Engineer: This site mixes oily side chains with polar ones, so a binder has to cover nonpolar surface without stranding polar groups away from water. The target is a CoA-binding domain-containing protein from the TACK group, and the design is a 63-residue minibinder.

Target: MVEVGKVAEDLRPFFEPSSIAVVGASRHVNKAGHVIFKNLAENKRKGLLRAELYPVNPKAKSILGFDCYPSLRRVPGPVELVVIVVPARLVPEIMRDAARKEARAIIIISPGFSEVGNHELEAAVVRIGRDAGMRILGPNCVGVFDP

Starting binder: GYTPAQRLALILLDHLHGYADEETLKELDELLKELKKNGDDYEKDEIKFVEAFKEFFKKKRKQ

Predicted structure:
């Protein structure tokens, strides 16, 4: 049984991450990856976000003044929180990269899972996270409490 | 529209690390009421997350 105080400590990488990668960050203003990254970038420039911030997108060299990396594996340094906003079919691969990077917390924004009938894809994503000890927020559930 | 988990993620991303204010707590309270209203076992981890998020803000307010 998990006490509330222990839950808050286990979830700290969501609330006070030291480093954040946004996989699927985008320069294209109509993309969710643009809005998500822009808001984090603005907070960092205001001094309100202290975490290291890394956009990840194989099709860009920079996004909003930040060096952009082609994959999580290419990000220099630790990544504690990974935000995923790529097409759903790519998410399992990103989860495996996050596990190799020893990420602790995953936020999945991407649609295209159980809400459109892709239950096997969603189960695969959850399984990868649980096997690697990563806590997951999304895509359609919160997988932050292992039994 | 966004699922409750996606809404929570966006609230977290937009307001984390400096936006522990009444608007953030108001959004979390509204989400919590919505989640509890549905009362489904599949949503209890969302409730736990929101409650932990609120506890985090309480600790930051004491600083």
């Amino acid at each position: 049984m998990v006490e509330v105080g222990k839950v808050a400590e286990d979830l700290r990488p969501f609330f006070e991450p030291s480093s954040i990668a946004v996989v699927g960050a985008s320069r294209h203003v109509n993309k969710a990856g643009h809005v998500i990254f822009k808001n984090l970038a603005e907070n960092k420039r205001k001094g309100l976000l202290r975490a290291e911030l890394y956009p990840v997108n194989p099709k860009a060299k920079s996004i909003l003044g930040f060096d952009c990396y082609p994959s999580l594996r290419r990000v220099p340094g630790p990544v504690e929180l990974v935000v995923i906003v790529v097409p759903a079919r790519l998410v399992p691969e990103i989860m495996r990269d996050a596990a190799r990077k020893e990420a602790r917390a995953i936020i999945i924004i991407s649609p295209g899972f159980s809400e459109v009938g892709n239950h096997e894809l969603e189960a695969a994503v959850v399984r990868i996270g649980r096997d690697a000890g990563m806590r997951i927020l999304g895509p359609n559930c919160v997988g932050v409490f292992d039994p | 529209g966004y699922t409750p988990a996606q809404r929570l993620a966006l609230i977290l991303l937009d307001h984390l690390h400096g936006y522990a204010d009444e608007e953030t707590l108001k959004e979390l309270d509204e989400l919590l009421k919505e989640l509890k209203k549905n009362g489904d076992d599949y949503e209890k981890d969302e409730i736990k997350f929101v409650e932990a998020f609120k506890e985090f803000f309480k600790k930051k307010r004491k600083q």

Analyst: All the structures and binding outcomes here are computed, not measured.

Engineer: In the binder's first helix, L10 rests on target I36, and L13 on target V83 and I107. Would L10D+L13V likely compromise the binder's hold?

Analyst: Unlikely; the predicted hold stays about the same, and the starting design remains the baseline. D10 grazes target I109, while V13 meets target I36 and I107. Valine may preserve enough nonpolar contact.

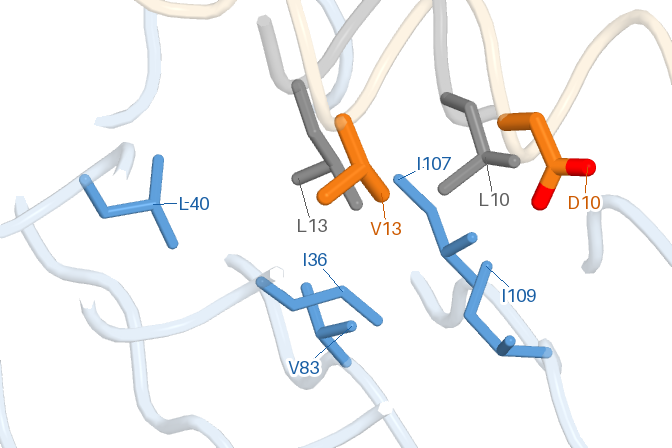
L10D+L13V with target I36, L40, V83, I107 and I109, showing old side chains in gray, new ones in orange and target residues in blue. Throughout, dashed lines are the polar contacts of just the one model drawn; only those that persist from model to model count as bonds in the text.

Engineer: Binder L12 lies against target F14 and F15, and F56, in the third helix, against target F15 and E16. How does L12A+F56N affect recognition?

Analyst: Predicted recognition improves, making this the baseline. A12 only brushes target I107 and L137, and N56 keeps target F15. The binder shifts, bringing its H15 onto target F15 and its H17 to target L40 and the I36 backbone. That repositioning may explain the gain, though neither mutation is isolated.

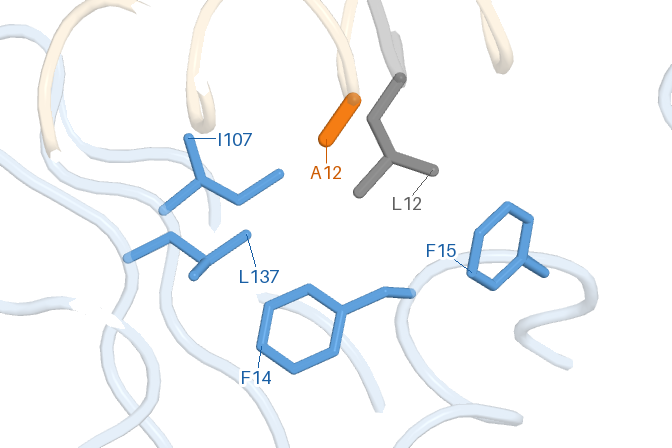
L12A with target F14, F15, I107 and L137.

Engineer: Binder L10 now grazes target I109, and E46 contacts target V142. Binder L16 touches target P17 and makes a backbone hydrogen bond with target N43. Is L10I+L16W+E46F expected to keep, gain or lose binding?

Analyst: It is expected to lose a great deal. No reliable bound arrangement emerges, so contacts cannot show why. Crowding by the new rings is one possibility.

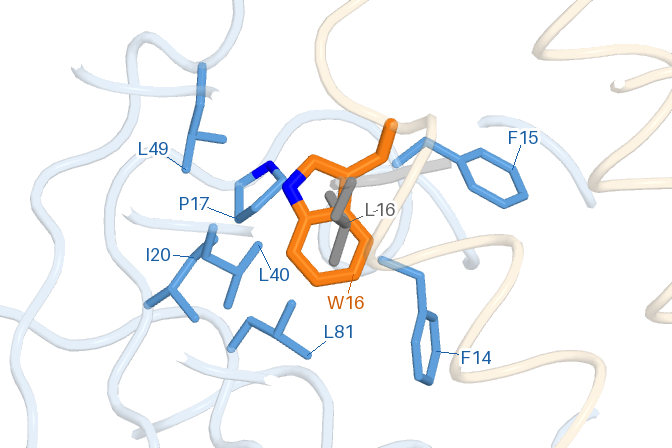
L16W with target F14, F15, P17, L40 and L81.

Engineer: Binder L13 sits among target I36, V83 and I109, with L16 beside target P17. Is L13F+L16H better, worse or the same as the baseline?

Analyst: Far worse in the prediction, with no dependable placement on the target. Either phenylalanine's bulk or histidine's polarity could be responsible.

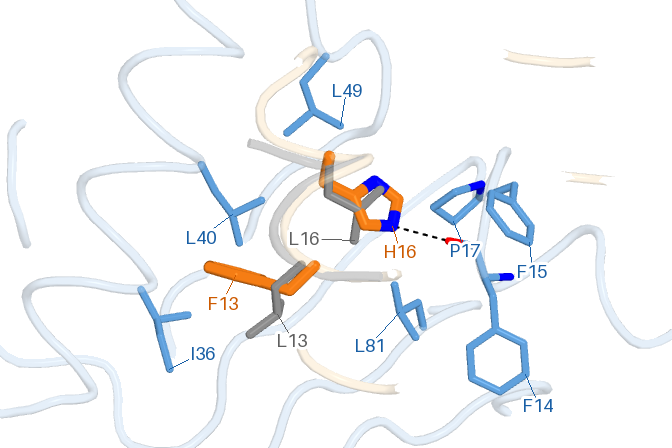
L13F+L16H with target F14, F15, P17, I36 and L40.

Engineer: Is L13F alone, replacing that leucine among target I36, V83 and I109, predicted to strengthen or weaken binding?

Analyst: Predicted to weaken it greatly, again without a trustworthy docking. This mutation is enough by itself, suggesting that the space cannot take a rigid aromatic ring.

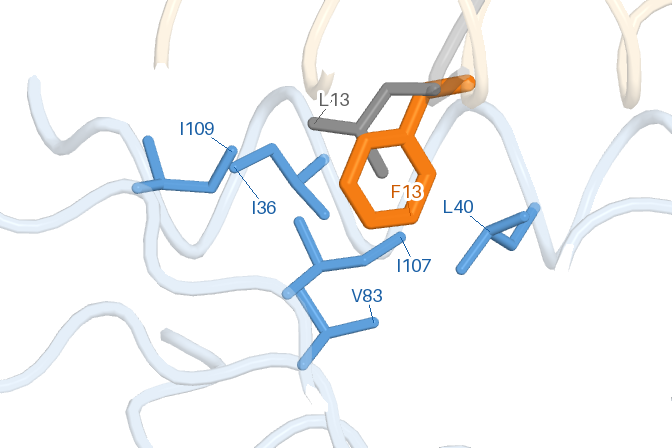
L13F with target I36, L40, V83, I107 and I109.

Engineer: Binder A5 nestles against target N140 and C141, and F57 against target F15. Would A5R+F57Y likely compromise the hold?

Analyst: Yes, the modelled hold weakens. R5 only skims target G138 and N140, and Y57 has no consistent contact. Arginine may be too long, or tyrosine's hydroxyl poorly placed.

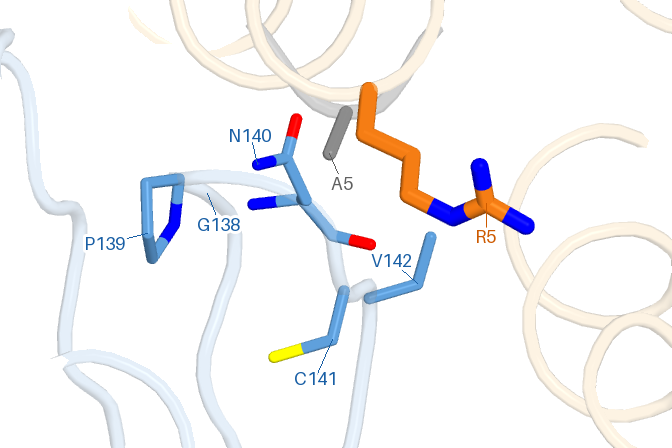
A5R with the target loop from G138 to V142.

Engineer: Binder L8 touches target L137, Y42 has no steady partner, and F49, in the third helix, contacts target V7, L11, L137, V142, G143 and F145. What does L8Y+Y42W+F49W do to recognition?

Analyst: Predicted recognition suffers badly, and no credible complex forms. Larger rings at binder positions 8 and 49 may overfill the interface, but the effects cannot be separated.

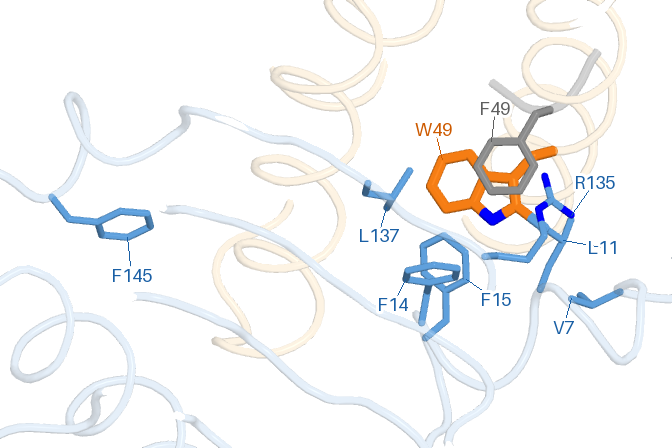
F49W with target V7, L11, F14, F15, L137 and F145.

Engineer: Binder A12 brushes target I107 and L137, while H17 touches target N39 and L40 and hydrogen-bonds to the I36 backbone. Should A12L+H17A keep, gain or lose binding?

Analyst: It is expected to gain, and becomes the baseline. The restored L12 covers target F14, F15 and I107, A17 keeps target N39, and binder F49 regains both target phenylalanines. Fuller nonpolar packing plausibly helps, so the earlier gain need not mean that alanine suited position 12.

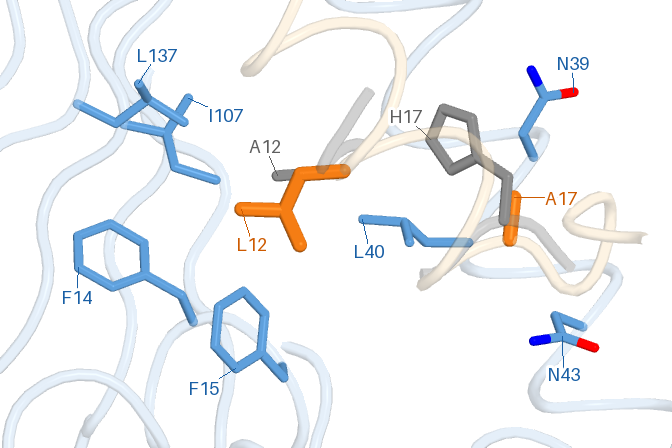
A12L+H17A with target F14, F15, N39, L40 and I107.

Engineer: Binder G18, in a loop, grazes target N43, and F49 meets target L11, F14, F15, L137 and V142. Is G18N+F49R better, worse or the same?

Analyst: Far worse, as modelled. The binder shifts and N18 reaches target L48. R49 hydrogen-bonds to the target G143 backbone but lies near target R135. Lost aromatic packing and repulsion between positive charges are likely costs.

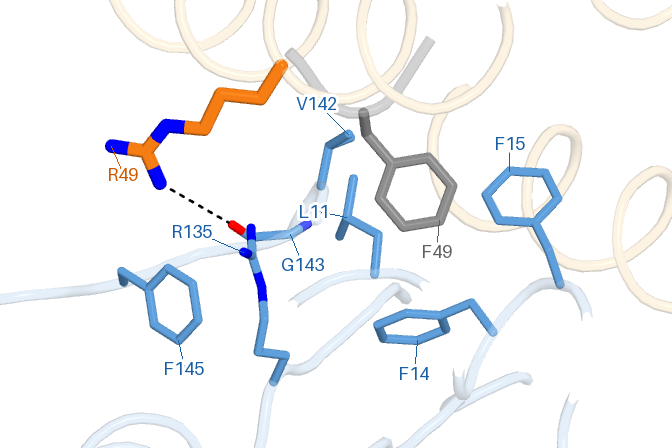
F49R with target L11, F14, F15, R135 and G143.

Engineer: On the third helix, binder D45 contacts target V142, and A52 target F15. Is D45K+A52V predicted to strengthen or weaken binding?

Analyst: Neither; predicted binding stays about the same, and the baseline stands. V52 reaches target A8, L11 and F15, while K45 only skims target V142 and V144. A gain and a loss may cancel.

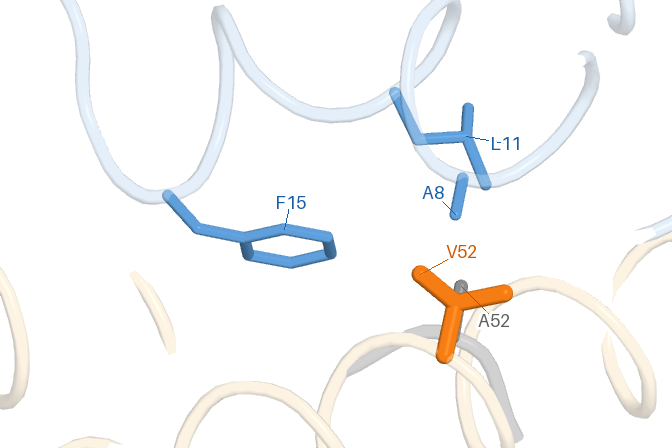
A52V with target A8, L11 and F15.

Engineer: Binder L13 still lies among target I36, V83 and I109. Would L13K likely compromise the hold?

Analyst: Yes, the predicted hold weakens severely. K13 retains only target I36. Placing a charge among these hydrocarbon side chains probably costs hydration with nothing in return.

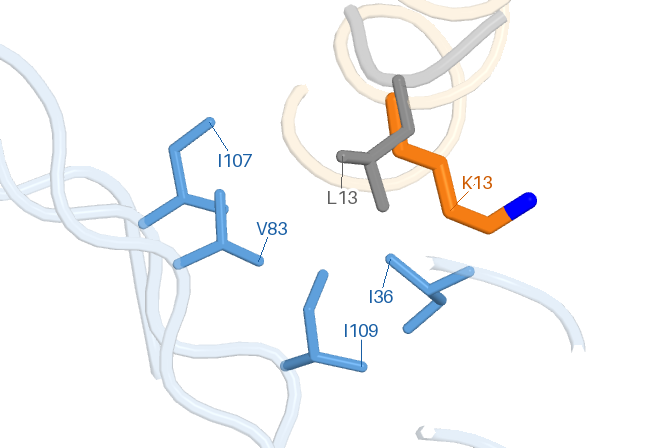
L13K with target I36, V83, I107 and I109.

Engineer: Binder F53 leans on target F15. How does F53L affect recognition?

Analyst: Recognition is predicted to suffer. L53 still touches target F15, but binder H15 and Y19 lose their hydrogen bonds to the target. The larger, flat ring may seat the binder better.

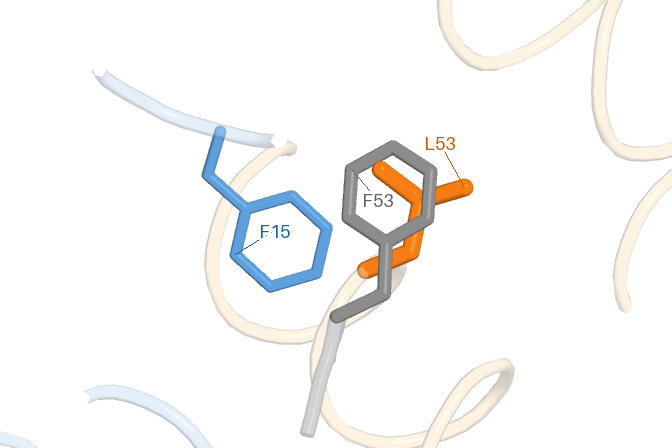
F53L with target F15.

Engineer: In the binder's loops, T3 grazes target P139 and N140, and Y19 hydrogen-bonds to target N39. Binder N56 touches target F15 and hydrogen-bonds to target E16. Is T3S+Y19K+N56Y expected to keep, gain or lose binding?

Analyst: A gain is expected, and all three mutations enter the baseline. S3 makes the same light contacts, and K19 touches target N39 without the hydrogen bond. Y56 lies against target F15 and E16 and still bonds to the latter. Tyrosine's mix of ring and hydroxyl may suit this partly polar patch, though its share is not isolated.

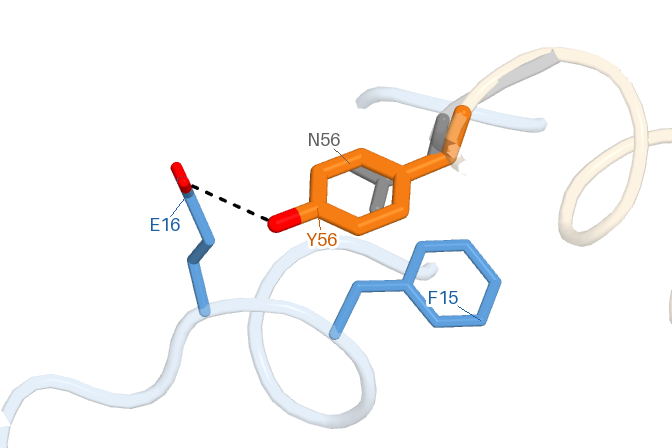
N56Y with target F15 and E16.

Engineer: Binder H15, in the first helix, touches target F15 and hydrogen-bonds to its backbone. Is H15F predicted to strengthen or weaken binding?

Analyst: Predicted to strengthen it, and this mutant becomes the baseline. The new ring gives up the hydrogen bond but stays against target F15, now joined by binder L16. Binder E55 also reaches target A8 and the G5 backbone. Nonpolar enclosure of target F15 seems worth more than the lost bond.

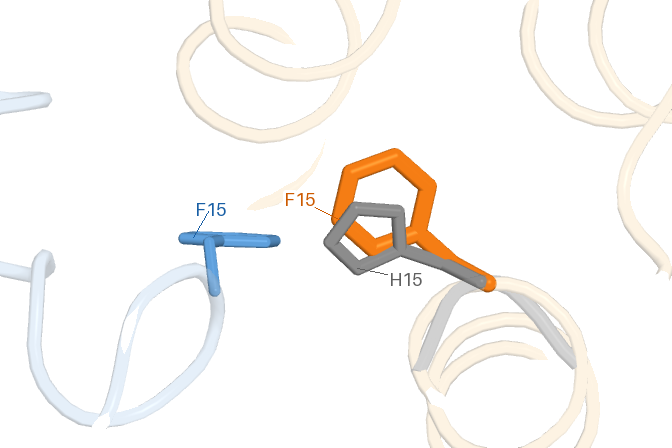
Binder H15F with target F15.

Engineer: Binder L12 contacts target F14, F15, I107 and L137, and D45 contacts target V142 and F145. Is L12W+D45Y better, worse or the same?

Analyst: Far worse, by prediction. W12 keeps most partners and hydrogen-bonds to the target F14 backbone, while Y45 merely brushes target V142 and V144. Binder F15, L16 and F49 all lose target F15, so tryptophan may be wedging that cluster apart.

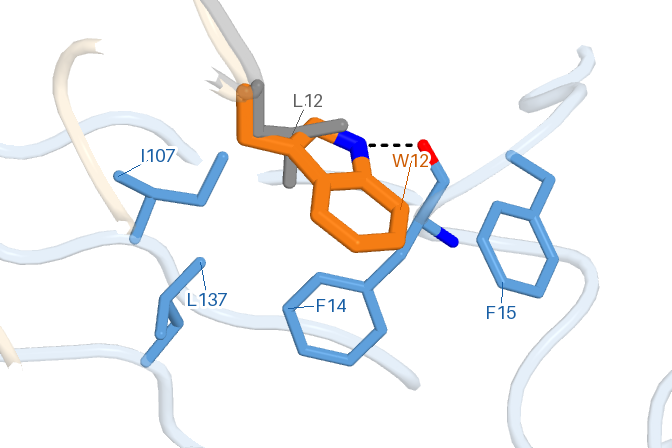
L12W with target F14, F15, I107 and L137.

Engineer: Would D45R, replacing the same aspartate beside target V142 and F145, likely compromise the hold?

Analyst: Unlikely; the computed hold is about the same, so the baseline keeps aspartate. R45 touches both of those residues, suggesting that the sign of the charge matters little here.

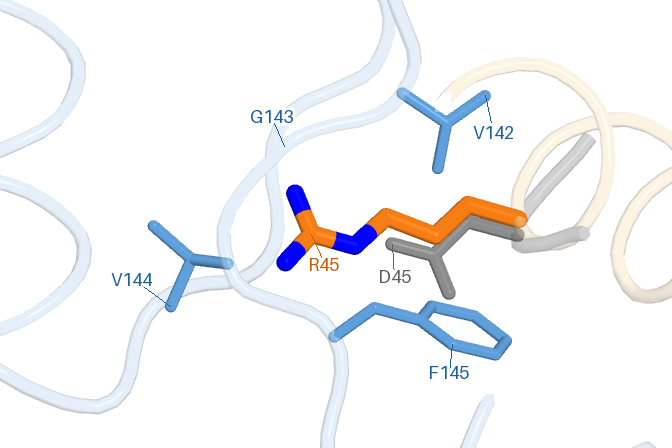
D45R with target V142, G143, V144 and F145.

Engineer: Binder Q6 lightly touches target P139 and N140, and K48 skims target V7 and L11. What does Q6E+K48I do to recognition?

Analyst: Predicted recognition looks essentially the same, and neither mutation is kept. E6 grazes target P139, and I48 still only skims target V7 and L11. Both positions appear peripheral.

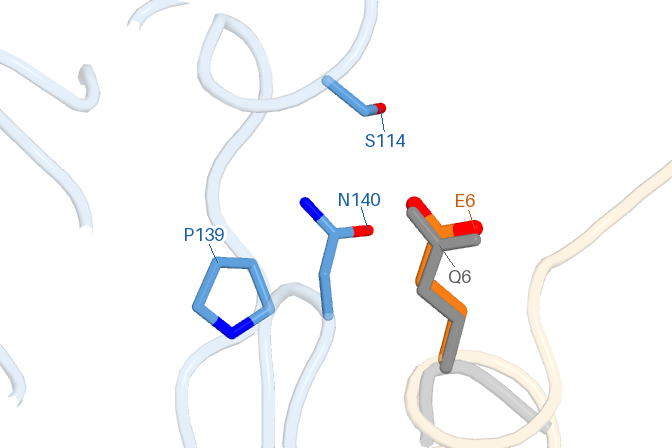
Q6E with target S114, P139 and N140.

Engineer: Binder S3 brushes target P139 and N140, and A17 rests on target N39. Should S3K+A17Y keep, gain or lose binding?

Analyst: It is expected to keep it, leaving the baseline unchanged. K3 meets target N140, and Y17 spreads over target I36, N39 and L40, with a backbone hydrogen bond to N43. However, binder L13 loses target V83 and binder L16 loses target F15, perhaps offsetting those additions.

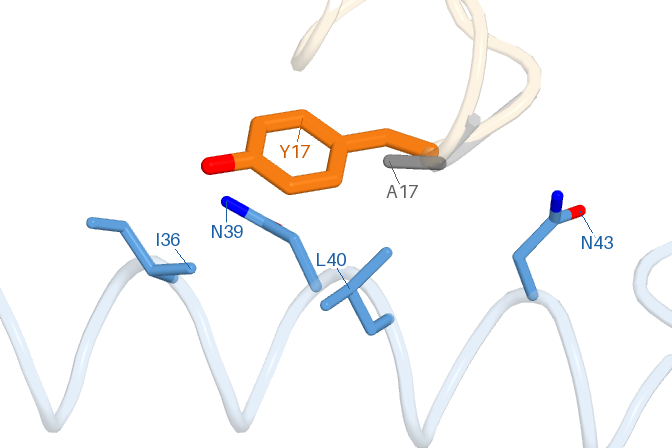
A17Y with target I36, N39, L40 and N43.

Engineer: Binder F53 still sits against target F15. On this baseline, is F53L predicted to strengthen or weaken binding?

Analyst: Predicted to weaken it again. L53 keeps target F15, but binder F15 and L16 lose it. A loss in both backgrounds suggests that F53 supports the surrounding packing.

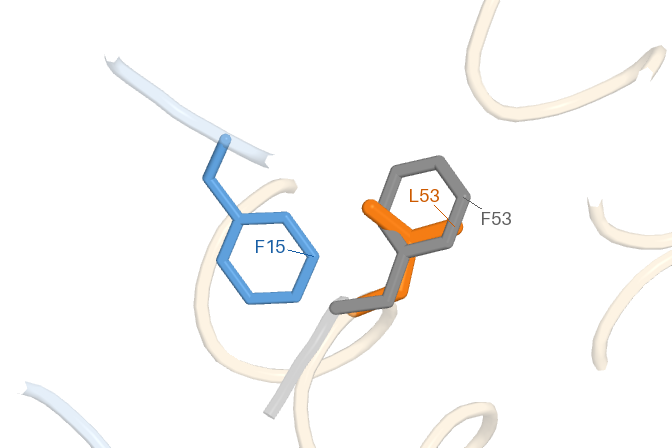
F53L with target F15.

Engineer: Which design comes out best overall?

Analyst: The one carrying T3S+H15F+H17A+Y19K+F56Y relative to the start. Its predicted binding is far better, and its interface is modelled with confidence.

Final binder: GYSPAQRLALILLDFLAGKADEETLKELDELLKELKKNGDDYEKDEIKFVEAFKEYFKKKRKQ

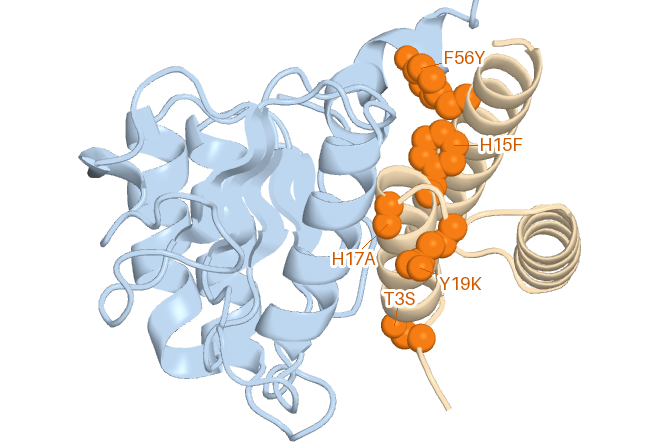
The final complex, with the target pale blue, the binder pale orange and side chains that differ from the start as orange spheres.

Engineer: What does this target want from a binder?

Analyst: The predictions favor a closely fitted nonpolar cluster around target F14, F15 and L137, supplied by binder L12, F15, L16, F49 and F53. Single mutations support phenylalanine over histidine at binder position 15 and over leucine at 53. Position 13, facing target I36, V83 and I109, favors a modest aliphatic side chain: leucine fits, valine appears tolerated, and phenylalanine or lysine is very costly.

With less certainty, because the mutations come in groups, they favor a small residue at binder position 5 and tyrosine at 56, beside target F15 and E16. Binder positions 6, 45 and 48 tolerate changes in charge. The predictions argue against charge in the nonpolar core and against tryptophan at 12, 16 or 49, although each tryptophan comes with other mutations. An added hydrogen bond seems a poor trade for disturbed packing around target F15.